Scientist: How does a nanobody grip a site made mostly of β-strands, where greasy side chains lie among charges and backbone groups that need polar partners? The target is a gamma-butyrobetaine hydroxylase-like N-terminal domain-containing protein from Planctomycetia.

Target sequence: MDAPKSIEASRDDRELRITWNDGHQSAYGFKYLREQCQCAQCVDEITGELLLDPDSVPTDIQINDAKLVGNYALKIIWSNGHDTGLYTWIRLRELCHSSTGQQPPTGTDD

Starting nanobody: QVQLQESGGGLVQAGGSLRLSCAASGNPLALNSVGWYRQAPGKEREFVAAINLLGNTNYADSVKGRFTISRDNAKNTVYLQMNSLKPEDTAVYYCASNDGEYWGQGTQVTVSS

This is the structural model for those sequences.
Amino acid sequence: MDAPKSIEASRDDRELRITWNDGHQSAYGFKYLREQCQCAQCVDEITGELLLDPDSVPTDIQINDAKLVGNYALKIIWSNGHDTGLYTWIRLRELCHSSTGQQPPTGTDD
Amino acid sequence: QVQLQESGGGLVQAGGSLRLSCAASGNPLALNSVGWYRQAPGKEREFVAAINLLGNTNYADSVKGRFTISRDNAKNTVYLQMNSLKPEDTAVYYCASNDGEYWGQGTQVTVSS
């Protein structure tokens, strides 16, 4: 999957925003995005067990920097010092249902 | 792919000003984290200025107060405004993105005394 058309970060809204090449737009809360990190410090490489305690992620976490990795991913450098997280464009596209306010039905409304 | 192209170099008298531009084609994200570097003849390439995704800037001590880096996302272009130029600023200036993964061809800046 190719790199998106644009990326913006809003400090005030605490959101990363992506415009994709097909025109789709995603927004990811910083805390949510940090919780979804799959690096070896956050997820056990062998068992898949979540190593990150979500409650350890500050609600006011910010992105200090972000860098492209080849044509396939974004590396995020977080305000709490975590900098091993790499998010592929495919992964970010998959995460957009979970972070953009789209929620699965509760099972009672539909 | 990503291609970076510098422009705005040239000959200028000491005390003068130039504005360099770095334009990207292909992937507009190449300009979300950009650094300017320079290399004078017989010297190692040195860092000049950088701007990150959030617009935070960083400068070499030798250019602080004289140079300003900025970004225009609508034009997909990063600028380096160079004021109070000195003969010591004479060099080929390069823009680079993503920790040096992509580089421009360089633009010559010559400051005459």
């Amino acid at each position: 999957m190719d790199a998106p058309k644009s990326i913006e970060a809003s400090r005030d809204d605490r959101e990363l925003r992506i415009t994709w090449n097909d025109g789709h737009q995603s927004a990811y809360g910083f805390k949510y995005l940090r919780e979804q990190c799959q690096c070896a410090q956050c997820v056990d490489e062998i068992t898949g067990e979540l190593l990150l305690d979500p409650d350890s992620v500050p609600t006011d976490i910010q992105i200090n920097d972000a860098k492209l990795v080849g044509n396939y991913a974004l590396k995020i450098i977080w305000s709490n010092g975590h900098d091993t997280g790499l998010y592929t464009w495919i992964r970010l596209r998959e995460l957009c249902h979970s972070s953009t306010g789209q929620q699965p039905p509760t099972g009672t409304d539909d | 792919q990503v291609q970076l192209q510098e422009s705005g170099g040239g000959l200028v008298q000491a005390g003068g000003s130039l504005r360099l531009s770095c334009a990207a084609s292909g992937n507009p994200l190449a300009l979300n984290s950009v650094g300017w570097y320079r290399q004078a003849p017989g010297k190692e390439r040195e860092f000049v200025a950088a701007i990150n995704l959030l617009g935070n800037t960083n400068y070499a001590d030798s250019v602080k107060g004289r140079f300003t880096i900025s970004r225009d996302n609508a034009k997909n272009t990063v600028y380096l405004q160079m004021n109070s130029l000195k003969p010591e600023d004479t060099a080929v200036y390069y823009c680079a993105s993503n920790d040096g993964e992509y580089w421009g061809q360089g633009t010559q800046v010559t400051v005459s005394s």

Colleague: It has to cover the grease without stranding those polar groups. Every structure and binding verdict here comes from computation rather than experiment. Numbering runs sequentially along each chain, not by an antibody scheme.

Scientist: With the starting nanobody as the baseline, what does L53F in CDR2 do?

Colleague: Predicted affinity decreases. The binder's L53 rests against target I7, A9 and A66, whereas the mutant has no reliable pose. The larger ring may not fit with the loops as they stand.

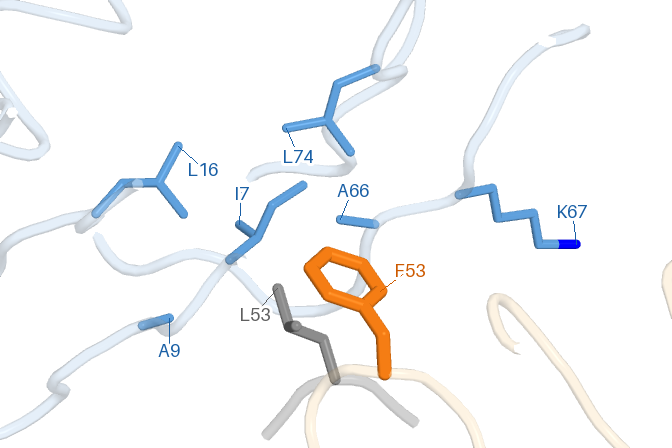
L53F near target I7, A9 and A66, with the old side chain gray, the new one orange and target residues blue, as in all close-ups. Throughout, dashed lines are the polar contacts of just the one model drawn; only those that persist from model to model count as bonds in the text.

Scientist: What about S33Y in CDR1, L54Y in CDR2 and E101H in CDR3?

Colleague: That mutant ranks lower. In the baseline, L54 lies against target A9 and N64, while S33 grazes target D65 and A66, and E101 grazes target L68 and G70. The mutant's placement is uncertain, so crowding by two tyrosines is only a guess.

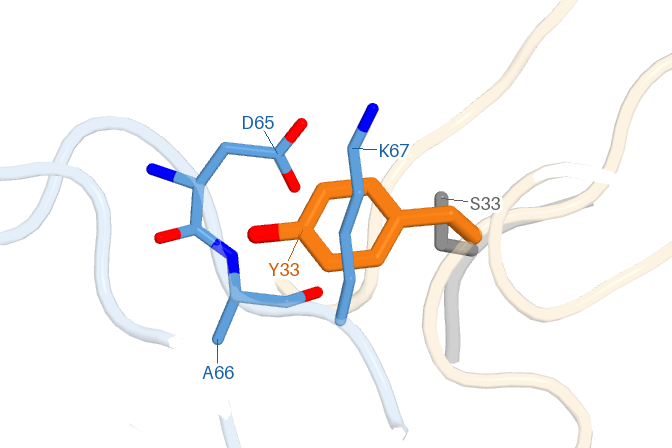
S33Y, overlaid on the earlier pose, near target D65, A66 and K67.

Scientist: And N27I in CDR1 with L53H, plus N98W in CDR3?

Colleague: It is expected to be a weaker binder, and its pose is unresolved. N27 has little contact to lose, but histidine brings polarity to leucine's nonpolar patch. Tryptophan also replaces N98, which hydrogen-bonds to the backbone of target L68. Either could matter.

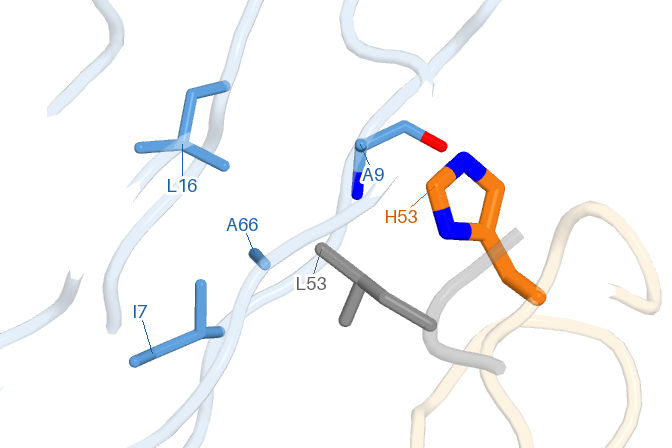
L53H near target I7, A9, L16 and A66.

Scientist: Suppose CDR1 takes P28R, N32G and S33Y.

Colleague: The mutant comes out behind in the prediction, without a dependable pose. N32 and S33 only skim the target, but P28 leans on target K5. Arginine there might be repelled, and losing proline while adding glycine could loosen the loop.

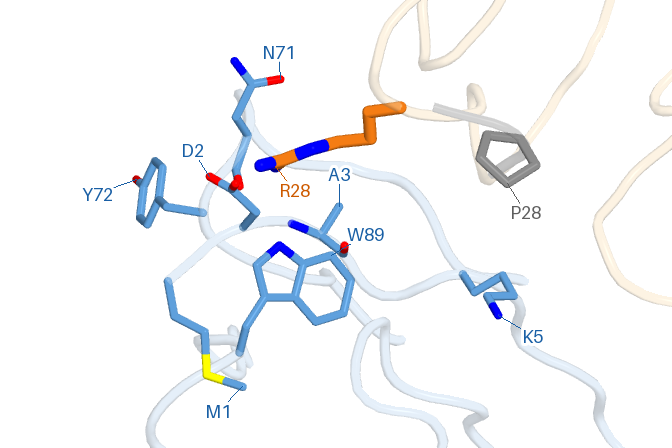
P28R, overlaid on the earlier pose, near target A3, K5 and W89.

Scientist: How do N27H, L53V and L54M fare?

Colleague: They are predicted to diminish binding. Both original leucines touch target A9, while N27 merely brushes target A3, P4 and L68. Reshaping the leucine pair may spoil its fit, but the mutant's pose is too uncertain to tell.

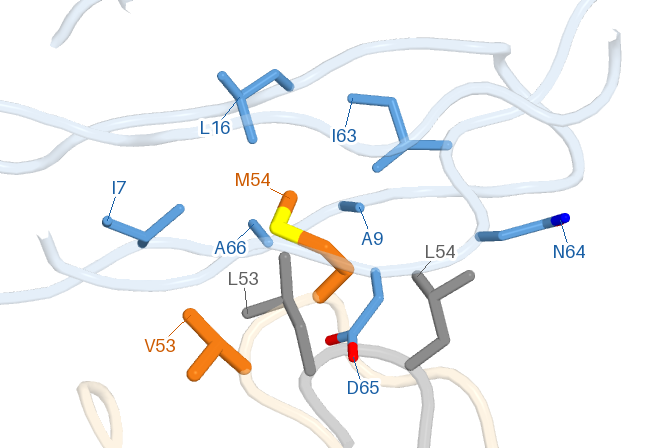
L53V and L54M near target I7, A9, N64 and A66.

Scientist: What does N32I do alone?

Colleague: Predicted affinity increases, making this the new baseline. Asparagine hardly reaches target I7, whereas isoleucine settles against target A66 and L68. A branched hydrocarbon probably suits those nonpolar neighbors better than an amide does.

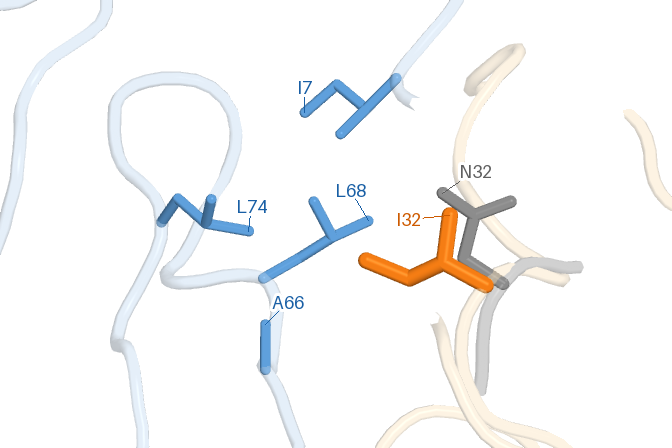
N32I near target I7, A66 and L68.

Scientist: From there, what about N98I and E101D?

Colleague: The mutant ranks far lower, and no trustworthy pose emerges. E101 has no persistent contact, but N98 touches target K67 and L68 and bonds to the L68 backbone. Isoleucine has no side-chain group for hydrogen bonding, so it is the likelier cause.

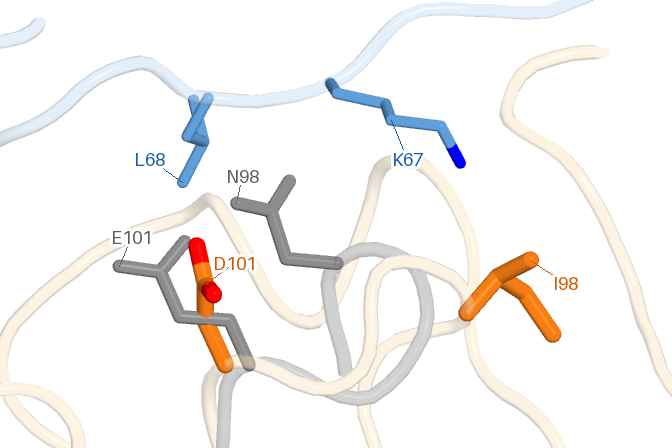
N98I and E101D, overlaid on the earlier pose, near target K67 and L68.

Scientist: And N98A by itself?

Colleague: It is expected to be a weaker binder. Alanine keeps none of asparagine's steady contacts, and the binder's D99 stops packing against target K67. A new hydrogen bond from binder N56 to target R11 does not compensate. This single edit suggests that the asparagine is an anchor.

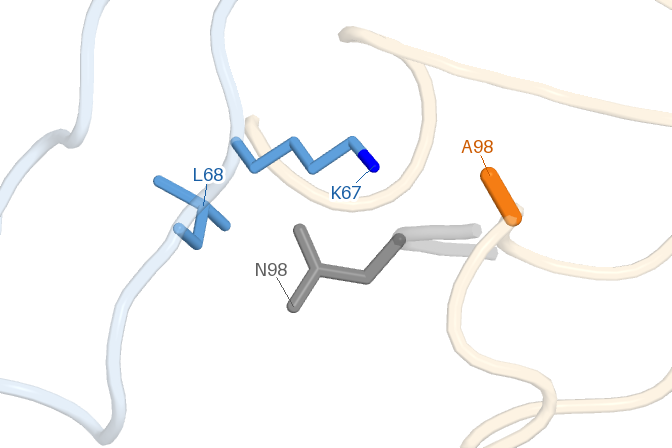
N98A near target K67 and L68.

Scientist: What happens with S33D and N98D?

Colleague: Predicted affinity decreases. Both aspartates form salt bridges with target K67, but the bond to the target's L68 backbone disappears, as does D99's packing on K67. S33's hydrogen bond to target D65 gives way to two negative charges close together. Those costs seem to outweigh the bridges and the added contacts with target E8 and N64.

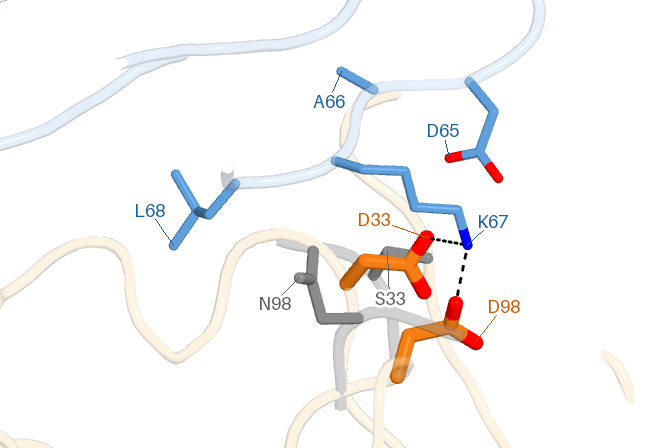
S33D and N98D near target D65, K67 and L68.

Scientist: How about S33N with D99Y in CDR3?

Colleague: The pair is predicted to boost binding, and both edits join the baseline. Position 33 trades its hydrogen bond to target D65 for one to the target's A66 backbone. Tyrosine gives up aspartate's salt bridge with target K67, but lies against K67 and D65 and hydrogen-bonds to D65. Broader coverage may repay the lost charge pair, though neither edit can take sole credit.

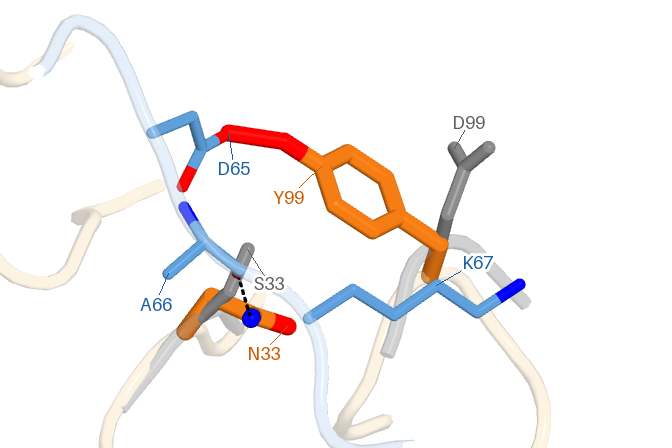
S33N and D99Y near target D65, A66 and K67.

Scientist: Then Y99T with E101D?

Colleague: Predicted affinity is about the same, so the baseline stays. Threonine hydrogen-bonds to target K67 in place of tyrosine's contacts, and position 101 remains marginal. I32 gains packing on target A66 and K67, and L53's backbone bonds to target D65, perhaps offsetting the missing ring.

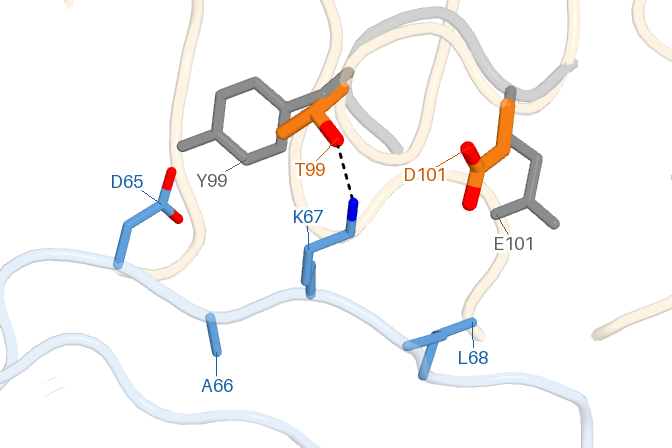
Y99T and E101D near target D65, K67 and L68.

Scientist: What do L53P and Y99F give?

Colleague: A much weaker binder is expected, with no settled pose. Phenylalanine lacks the hydroxyl tyrosine can offer target D65. Proline removes the leucine that covers target I7 and A9, and may distort CDR2. The two effects cannot be separated.

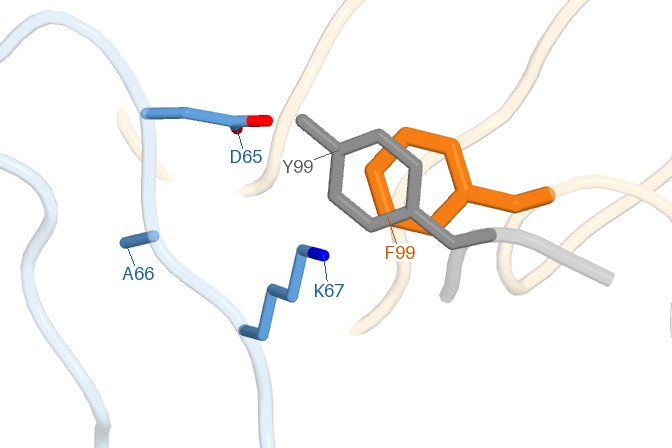
Y99F near target D65, A66 and K67.

Scientist: Consider N33S, L53R and Y99I.

Colleague: That mutant comes out far behind in the prediction. It replaces the residues bonding to the target's A66 backbone and D65, and puts a charge where leucine meets target I7 and A9. Burying arginine could be costly, but there is no credible pose to check.

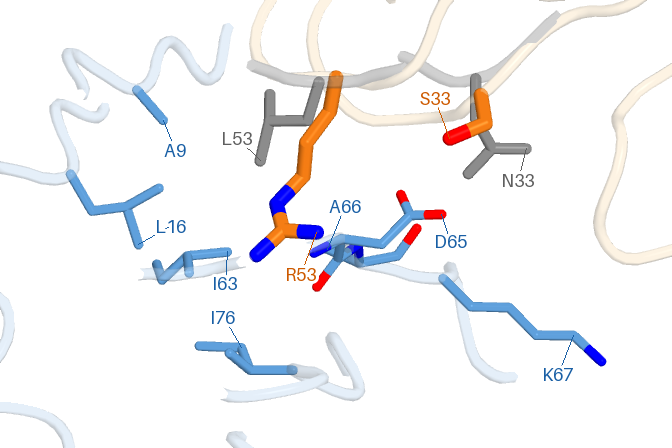
L53R and N33S, overlaid on the earlier pose, near target A9, L16, D65 and A66.

Scientist: And P28A, L54N and E101R?

Colleague: Predicted affinity decreases sharply, and the placement becomes unreliable. The baseline has P28 on target K5, L54 on target A9 and I63, and E101 just brushing target L68. Losing nonpolar cover at 28 and 54 is a plausible cause, though the charge reversal might contribute.

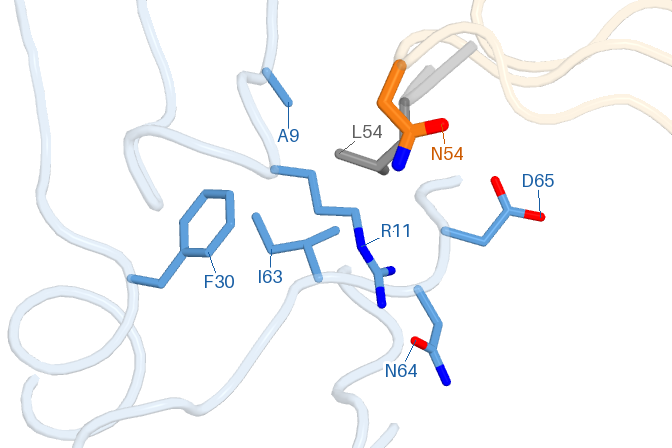
L54N, overlaid on the earlier pose, near target A9, I63 and N64.

Scientist: What about P28Y with N98W?

Colleague: It ranks much lower, with no convincing pose. Large rings replace the proline against target K5 and the asparagine bonded to the target's L68 backbone. The result fits a need for that asparagine, without isolating it.

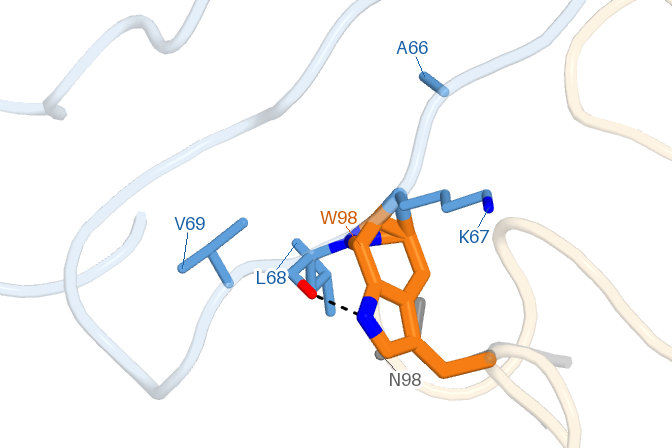
N98W near target K67, L68 and V69.

Scientist: Suppose L29I in CDR1 comes with L53F and L54V.

Colleague: Predicted affinity increases greatly, and all three enter the baseline. I29 keeps leucine's contacts with target P4, S6, I7, L68 and W89 and adds A3. F53 extends beyond target I7 and A9 to E8, L16, I63, D65 and A66, while its backbone hydrogen-bonds to D65. V54 sits on target I63 and N64 rather than A9 and I63, and I32 gains packing on target A66.

L53F alone ranks lower in the starting design, so context appears to matter. The smaller valine may make room for the ring, but the other accumulated edits could also be responsible.

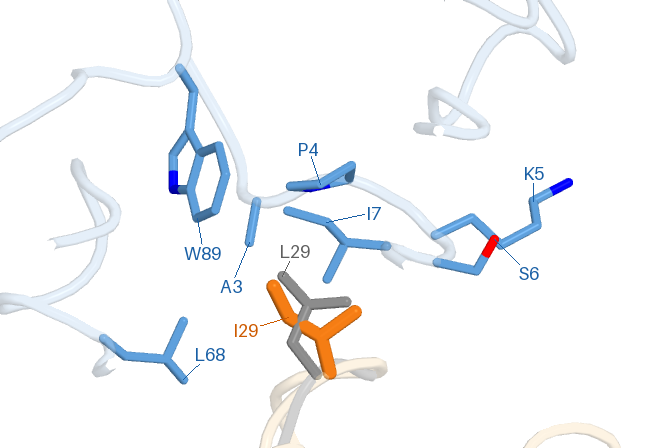
L29I near target A3, P4, I7, L68 and W89.

Scientist: What follows from I29L, V54A and N98H?

Colleague: They are predicted to diminish binding considerably. Leucine loses target A3 and P4, alanine loses target I63, and histidine makes no lasting contact where asparagine holds target L68. Packing of I32 on target A66 and Y99 on target D65 also goes. The fit seems to loosen across all three loops.

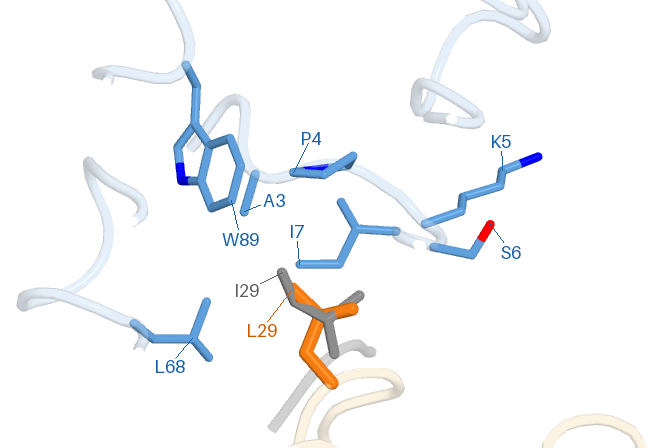
I29L near target A3, P4, L68 and W89.

Scientist: And I32R with Y99N?

Colleague: The mutant is expected to be a far weaker binder. Arginine forms a salt bridge with target E8 and a hydrogen bond to the target's I7 backbone, but abandons isoleucine's packing on A66 and L68. N99 touches target K67 but loses D65, which N33 now bonds to, and F53 slips off target E8 and A9. The new polar links apparently cannot replace the lost packing.

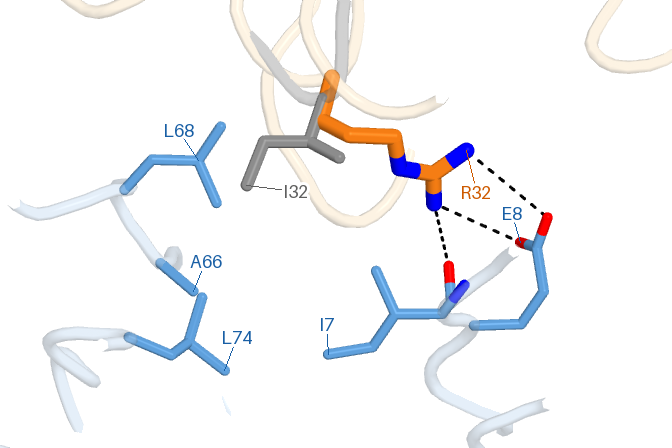
I32R near target I7, E8, A66 and L68.

Scientist: What about restoring two starting residues with N33S and F53L?

Colleague: That comes out behind in the prediction. Serine loses the bond to the target's A66 backbone. Leucine retains target I7, E8, A9 and A66 but loses L16, I63 and D65. I32 and V54 also shed contacts, although framework N73 gains packing on target E8. Both reversions may contribute.

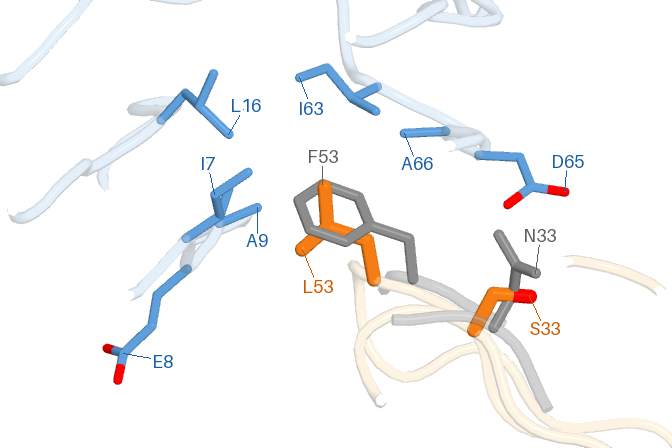
F53L and N33S near target L16, I63, D65 and A66.

Scientist: Which design is best overall?

Colleague: The one carrying L29I, N32I, S33N, L53F, L54V and D99Y. It ranks far higher than the start, and its interface is predicted with confidence.

Final nanobody: QVQLQESGGGLVQAGGSLRLSCAASGNPIALINVGWYRQAPGKEREFVAAINFVGNTNYADSVKGRFTISRDNAKNTVYLQMNSLKPEDTAVYYCASNYGEYWGQGTQVTVSS

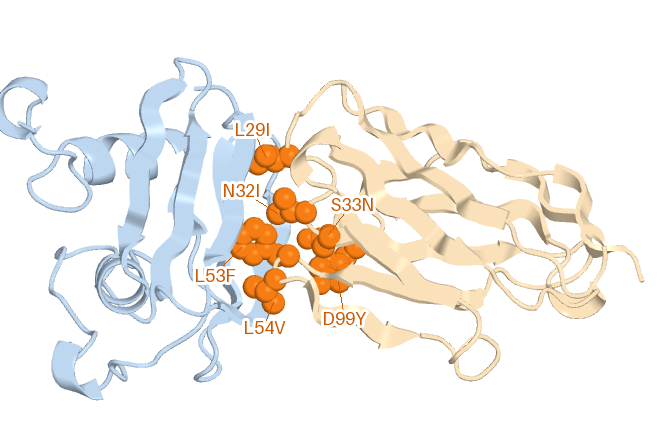
The whole final complex, with the target pale blue, the binder pale orange and side chains that differ from the start as orange spheres.

Scientist: So what does this target want from a binder?

Colleague: The predictions favor close nonpolar packing in two areas. In CDR1, I29 covers target P4, I7, L68 and W89, I32 covers A66 and L68, and P28 rests on K5. In CDR2, F53 spans target I7, A9, L16, I63 and A66, with compact V54 beside it. That ring is favored only in the company of other edits.

They also favor neutral hydrogen bonders along the target's strand: binder N52, N33 and N98 reach the backbones of target N64, A66 and L68 respectively. Every mutant replacing N98 ranks lower. Position 99 seems to suit a hydroxyl-bearing residue near target D65 and K67, and framework N73 adds a bond to target E8.

The predictions argue against giving up the asparagine at 98, placing an acid at 33 beside target D65, or putting charged or polar residues at 32, 53 and 54, though most of that evidence comes from combined edits. Above all, they discourage trading snug packing or a backbone hydrogen bond for a salt bridge.